The target is a GyrI-like domain-containing protein from a Rhizobiaceae bacterium: MCLMCGDATLDHAFGLTERPAHRLAGRFWSGTFEEAAKGALHPLIEAAKELSARSADLWKSPIVGLTWNDRPDDFRYFVGIETEHSAVGFDQLDVPEMQCAGLWHAPGAGTVVESYGRLMRGLKEAGIARDQSFCDQREEYPPDIDLTAPPSLRLLLPVRR

The starting design is a 63-residue minibinder: MKTEEELIEIAKKLLKEYFDEDTEILAGFFKKDGTPVSIVVEDEDGNIYFSPAPDDVEIIIIR

Here is the predicted structure of the unmutated complex.
């Protein structure tokens, strides 16, 4: 399942898409928003890139980041790749089928903050309700993402049908 | 290099231009030149949004 190939409707414009149930291999992290903003997530994303690079799968999955924005201060994160295989040193996470509202962000579209604003506004204008039964947010990164440069990523919010 | 006051104004402009007026900014994360890296916002339903795309940042807490 190729993130870059299979979802052209989520270019820079707001759209709806589906994600089938799937399994991730990756790592959990929890901490503060400040810790995450200061780079605490970089080692986890790099580990997912390395796992992707050594995977025997024929298609490279995107790196999938999932968030749970717990109150008052907890922020939980899981980042991994889609695979049915276990990997030493990594957790497995079963992700249910979900519909998502989203868009593709690239640096030419401005900042990630601006893209989230467009996504949130699009949800409200379309009257689409969030589905937070599993996670709050989903992000999909190219498997070759360069963490030293402004990012390209798919921003997704699970929604009710 | 932006001052804290200048970063707060950038955050307010982002909120006004790209988010709903019912959205509150809980924190803003910026590079020294004023480029926003991330923001923590709360919508009218209490949902919190955060992008974990990390970089070296100046942090402004708006609470």
């Amino acid at each position: 399942m190729c993130l870059m190939c299979g979802d052209a409707t989520l270019d820079h414009a707001f759209g709806l898409t589906e994600r089938p149930a799937h399994r991730l291999a990756g790592r959990f992290w929890s901490g503060t928003f400040e810790e995450a903003a200061k780079g605490a997530l970089h080692p986890l994303i790099e580990a997912a890139k390395e796992l992707s690079a050594r995977s025997a799968d024929l298609w490279k999955s995107p790196i999938v980041g999932l968030t749970w924005n717990d109150r008052p201060d907890d922020f939980r994160y899981f980042v991994g790749i889609e695979t049915e295989h276990s990997a030493v040193g990594f957790d497995q996470l079963d992700v249910p089928e979900m519909q998502c509202a989203g868009l593709w962000h690239a640096p030419g579209a401005g900042t990630v903050v601006e893209s989230y604003g467009r996504l949130m506004r699009g949800l409200k204008e379309a009257g689409i309700a969030r589905d937070q039964s599993f996670c709050d947010q989903r992000e999909e990164y190219p498997p070759d993402i360069d963490l030293t440069a402004p990012p390209s990523l798919r921003l997704l919010l699970p929604v009710r049908r | 290099m932006k001052t804290e006051e200048e970063l707060i104004e950038i955050a307010k402009k982002l909120l006004k231009e790209y988010f709903d007026e019912d959205t509150e900014i809980l924190a803003g994360f910026f590079k020294k030149d004023g480029t926003p890296v991330s923001i923590v916002v709360e919508d009218e339903d209490g949902n919190i949004y955060f992008s974990p795309a990390p970089d070296d940042v100046e942090i402004i807490i708006i609470r």

The site combines two helical regions of the target, one around F33 to H42 and one around V112 to K124, with strand residues such as F75, Y77, Q137 and E139 and several nearby loops. All the structures and outcomes here are computational predictions, judged at the interface and not measured. Each trial mutates the running best, which to begin with is the starting design.

Could P54L weaken the interaction with the target? Unlikely; predicted binding stays similar, and the starting design is kept. In a binder loop, P54 rests against the target's A37 and H42, and its backbone hydrogen bonds to H42. Leucine only grazes the target's A36 and H42. Elsewhere, binder N47 loses its hydrogen bond to target Q132, while binder I60 picks up target E34 and K38, so losses and gains may cancel.

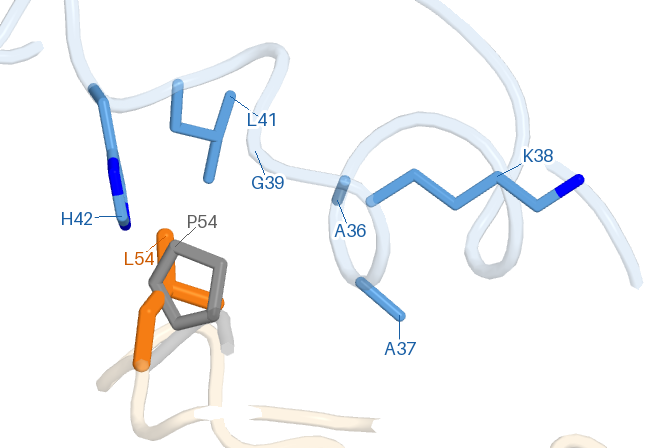
P54L near the target's A36, A37 and H42, with the old side chain in gray, the new one in orange and target residues in blue. These views use one predicted model apiece and draw its polar contacts as dashes; the text follows the consensus of the predictions, so the two can differ.

What happens to affinity when I48G is introduced into the binder? Predicted affinity falls, and the mutation is dropped. I48, in the binder's third strand, packs against the target's F33, N69 and R71 and makes a backbone hydrogen bond to N69. The glycine variant cannot be placed on the target reliably. Glycine removes the hydrophobic side chain and makes a strand more flexible, and either could be the cost.

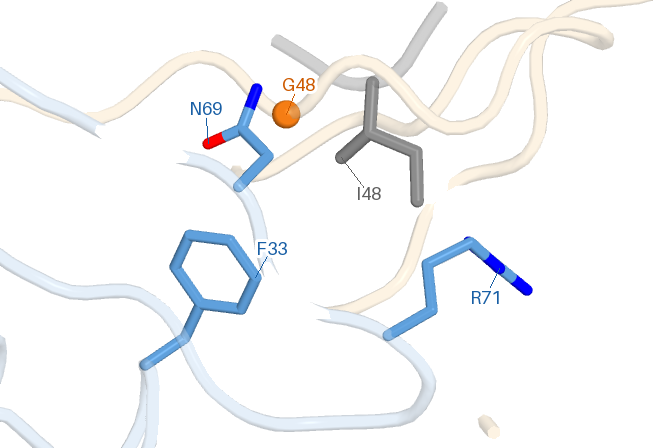
I48G with the target's F33, N69 and R71.

Does the F50D variant bind less or more avidly than the running best? Much less avidly, according to the prediction. F50, in the loop after the binder's third strand, sets its ring among the target's F33, A36 and F75, while its backbone hydrogen bonds to Q137. With aspartate, no dependable binding pose emerges. A small, charged side chain is probably a poor substitute in such nonpolar surroundings, so phenylalanine stays.

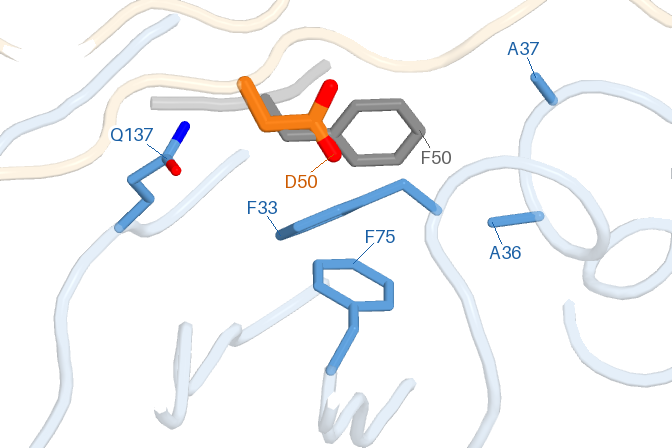
F50D laid onto the earlier design's pose, with the target's F33, A36, A37, F75 and Q137.

Could T35V, V40E and G46R together weaken the interaction? Yes, they are predicted to weaken it greatly, and none is kept. Binder T35, in a loop, only brushes target T111. V40, in the binder's second strand, packs against target F33, and G46, in its third, has no lasting contact. The variant's pose is too uncertain to read. Putting a charge beside the target's F33 ring is a plausible culprit, but this trial cannot separate the three mutations.

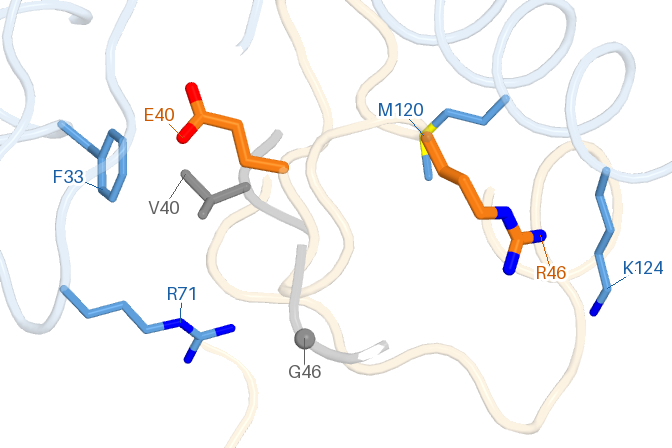
V40E and G46R laid onto the earlier design's pose, with the target's F33, R71, M120 and K124.

What does V37M do to affinity? Predicted affinity holds steady, and valine stays. This position in the binder's second strand makes only glancing contact with target V113, whichever residue it holds, so the longer side chain appears to find nothing more to grip. The backbone hydrogen bond from binder P54 to target H42 disappears with no evident penalty.

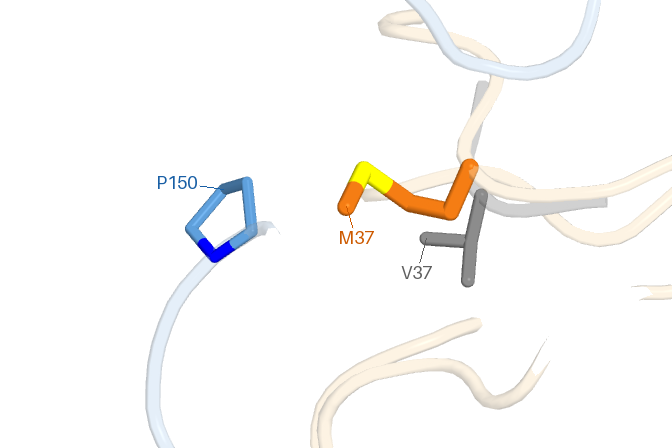
V37M with the target's P150.

Does the P36D variant bind less or more avidly than the running best? Far less avidly in the model, so it is discarded. P36 sits in a binder loop against target T111, and the aspartate variant has no trustworthy pose. Proline restricts the backbone, so replacing it may loosen the loop leading into the second strand. The added charge may also be unwelcome.

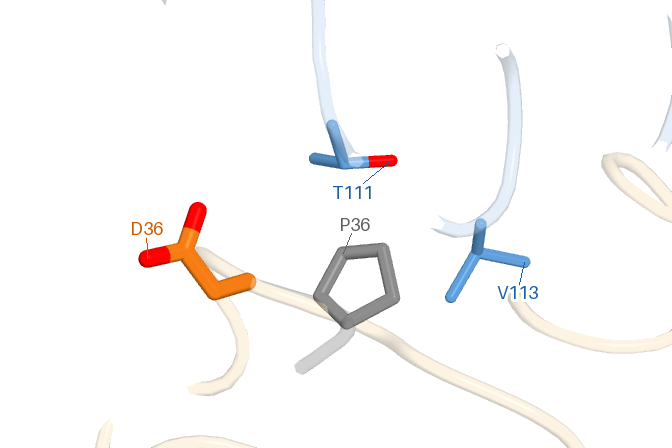
P36D laid onto the earlier design's pose, with the target's T111 and V113.

Could Y18H, P54Q and I60T together weaken the interaction? Unlikely; they are predicted to strengthen it, and this variant becomes the running best. In the binder's helix, H18 keeps tyrosine's packing against target E114 and adds a hydrogen bond to it. In the binder's fourth strand, T60 meets target E34, where isoleucine had no steady partner. Binder Q54 trades proline's closer contacts for light touches on the target's A36, A37, H42, L147 and P151.

No single mutation can be given the credit. Binder P36 also comes away from target T111, which suggests that losing this contact was not the main trouble with P36D.

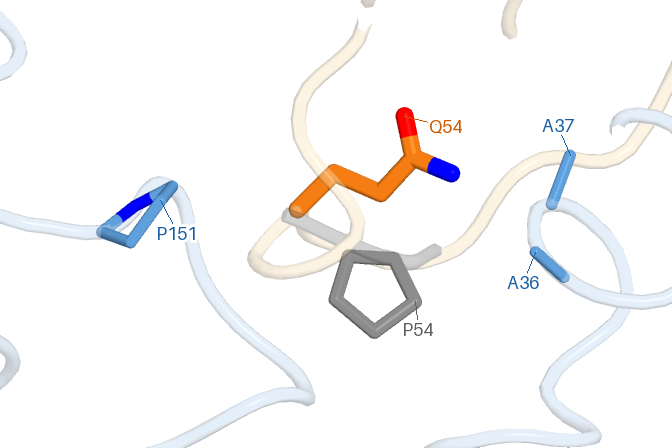
P54Q, with the old binder laid onto the new pose, near the target's A36, A37 and P151.

What happens to affinity when F19Y is introduced? Predicted affinity falls, so phenylalanine stays. F19, in the loop after the binder's helix, lies against the target's V113, Y116 and G117. Tyrosine keeps these contacts, reaches target M120 and hydrogen bonds to the backbone of V113. That looks like a gain locally, but binder I48 loses its packing against target F33. Accommodating the hydroxyl may shift the binder at the expense of contacts elsewhere.

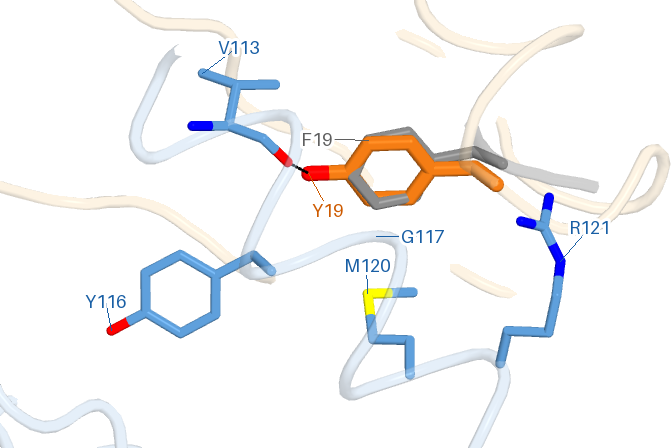
F19Y with the target's V113, Y116, G117, M120 and R121.

Does the L14I variant bind less or more avidly than the running best? More avidly, the prediction says, and it becomes the new running best. Both side chains pack against target E114 from the binder's helix. The difference appears in the binder's second strand, where V41 now packs against target V113. Isoleucine branches closer to the backbone than leucine, which may let helix and strand settle more snugly against the target.

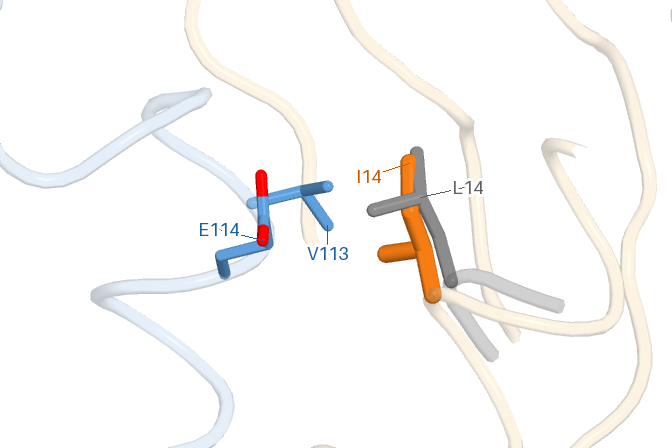
L14I with the target's V113 and E114.

Could S51R weaken the interaction? Yes, it is expected to weaken it severely, and it is not kept. The small binder loop residue S51 tucks against target V112 and hydrogen bonds to target E139. Arginine might seem a natural partner for that glutamate, yet the variant has no convincing pose. There is probably too little room for so long a side chain.

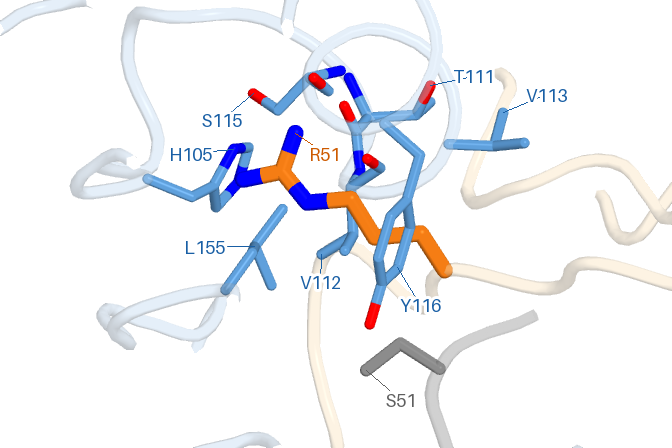
S51R laid onto the earlier design's pose, with target residues including T111, V112, V113 and Y116.

What happens to affinity when E42R is introduced? Predicted affinity rises, and the mutation is carried forward. In the binder's second strand, E42 has no steady contact, whereas arginine reaches target P72, as does binder L26. Binder H18 gains packing against target G117 but loses its hydrogen bond to E114. Binder E17 also no longer sits close to the like-charged target E114. The benefit may come from both the wider footprint and reduced repulsion.

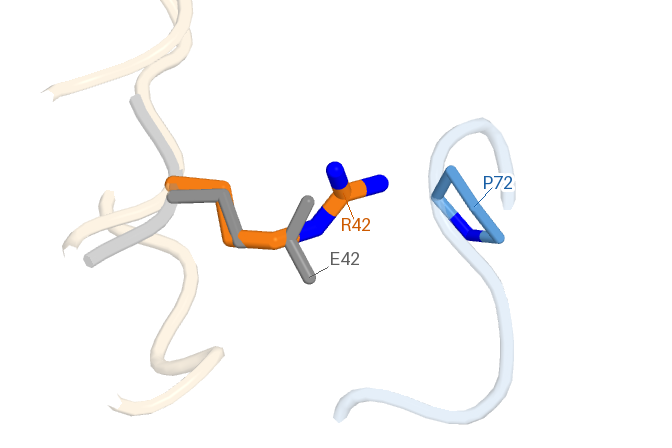
E42R with the target's P72.

Does the I39F variant bind less or more avidly than the running best? More avidly in the model, making it the running best. From the binder's second strand, isoleucine packs against target V113, while the larger phenylalanine spans both V113 and T111. That extra reach plausibly helps. Elsewhere, binder Q54 gains a backbone hydrogen bond to target H42, and binder L26 leaves target P72.

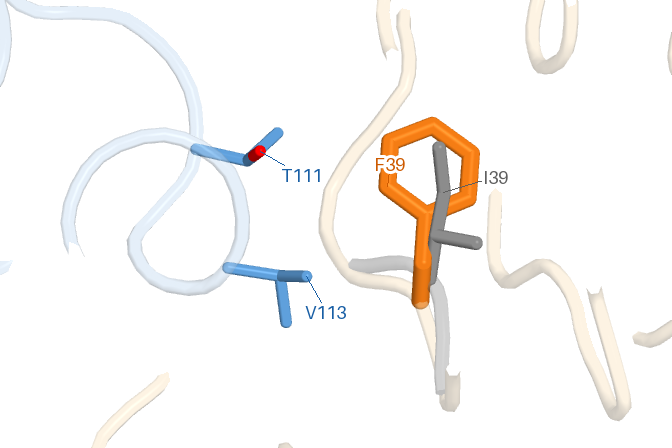
I39F with the target's T111 and V113.

Could E17R weaken the interaction? Unlikely; predicted binding stays similar, so the running best is unchanged. This residue in the binder's helix hydrogen bonds to target R121 through its backbone, which arginine does just as well. That may be why reversing the charge matters so little. The binder's P36, I48 and P52 gain packing against the target's T111, P72 and F75 respectively, without a clear benefit.

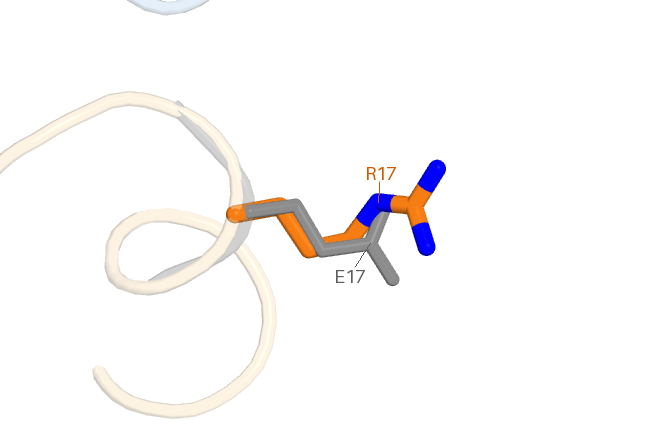
E17R, with no target residue close enough to be drawn.

What does E44H do to affinity? Predicted affinity holds steady, and glutamate stays. E44, in a binder loop, forms a salt bridge with target K124, while histidine finds no stable partner. Binder H18 regains its hydrogen bond to target E114, which may compensate. The salt bridge may also be worth little, as is common for charge pairs exposed to water.

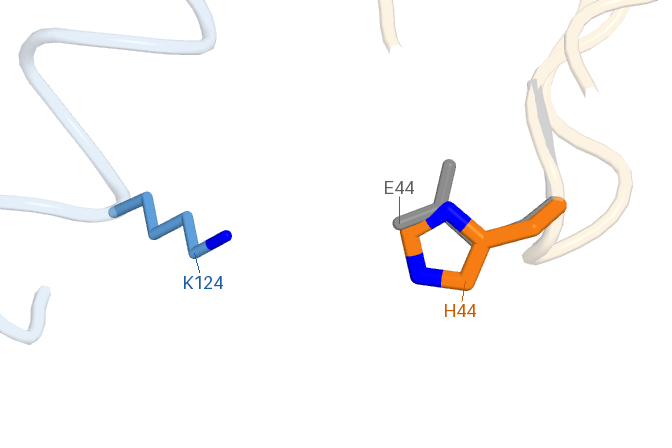
E44H with the target's K124.

Does the P52Y variant bind less or more avidly than the running best? Less avidly, as modelled, so proline stays. In its binder loop, P52 fits against the target's L41 and Y77. Tyrosine lies against the target's Y141, L147 and P151 instead, and its neighbors rearrange. Binder A53 leaves target Y141 for A37 and takes over the backbone hydrogen bond to H42 from binder Q54. Binder D55 loses target A149, while binder V57 gains target K38. The bulky ring seems to force the loop into a poorer fit.

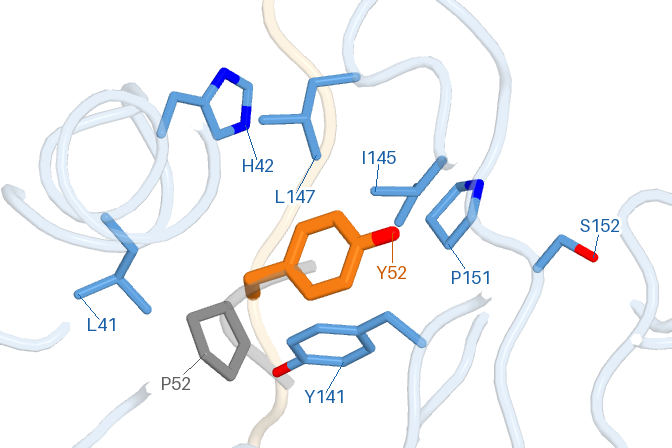
P52Y with target residues including L41, H42, Y141, L147 and P151.

Could F39Q weaken the interaction? Unlikely; predicted binding stays similar, and phenylalanine is retained. Glutamine in this binder strand gives up target V113 but packs against T111 and hydrogen bonds to it, while binder H18 recovers its hydrogen bond to target E114. Polar contacts apparently make up for the lost packing. Both glutamine and phenylalanine reach T111, as isoleucine did not, so length may matter more here than an aromatic ring.

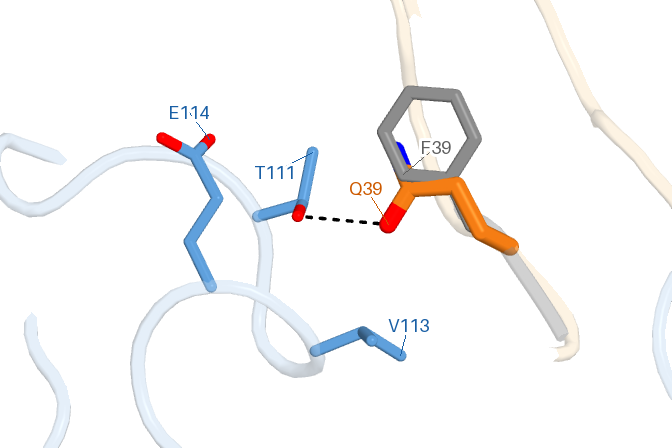
F39Q with the target's T111, V113 and E114.

The best design overall carries L14I, Y18H, I39F, E42R, P54Q and I60T. It has a confidently modelled interface and is predicted to bind far better than the starting design: MKTEEELIEIAKKILKEHFDEDTEILAGFFKKDGTPVSFVVRDEDGNIYFSPAQDDVEITIIR

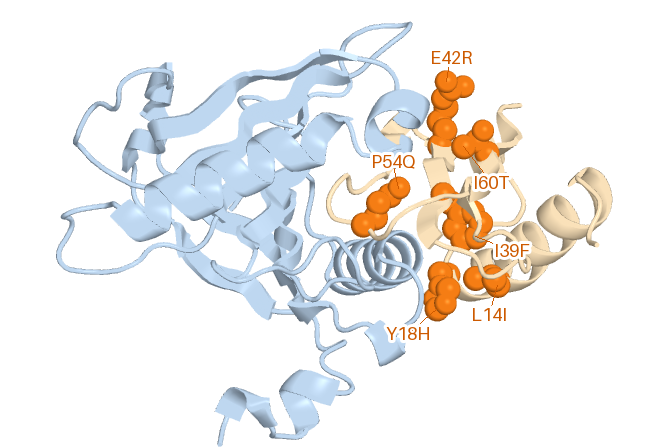
The whole final complex, with the target in pale blue, the binder in pale orange and the side chains that differ from the start as orange spheres.

The predictions favor a binder that keeps the segment from 48 to 52 intact. It needs a hydrophobic I48 against target F33, an aromatic F50 among target F33, A36 and F75, a small polar S51 beside target E139, and a compact P52 against target L41 and Y77. Binder Y49 also bridges to target Y116, M120 and R130, though it was never varied. Proline is favored at binder position 36, and V40 is safest left nonpolar beside target F33.

Along the target's T111 to G117, the predictions favor isoleucine at binder position 14, phenylalanine at 19, and a side chain at 39 long enough to reach T111. Arginine is preferred to glutamate at binder position 42, while H18, Q54 and T60 are supported only as a group. Binder positions 17, 37 and 44 tolerate the replacements tried. The changes to avoid are glycine at 48, aspartate at 36 or 50, extra bulk at 51 or 52, and a hydroxyl on the ring at 19.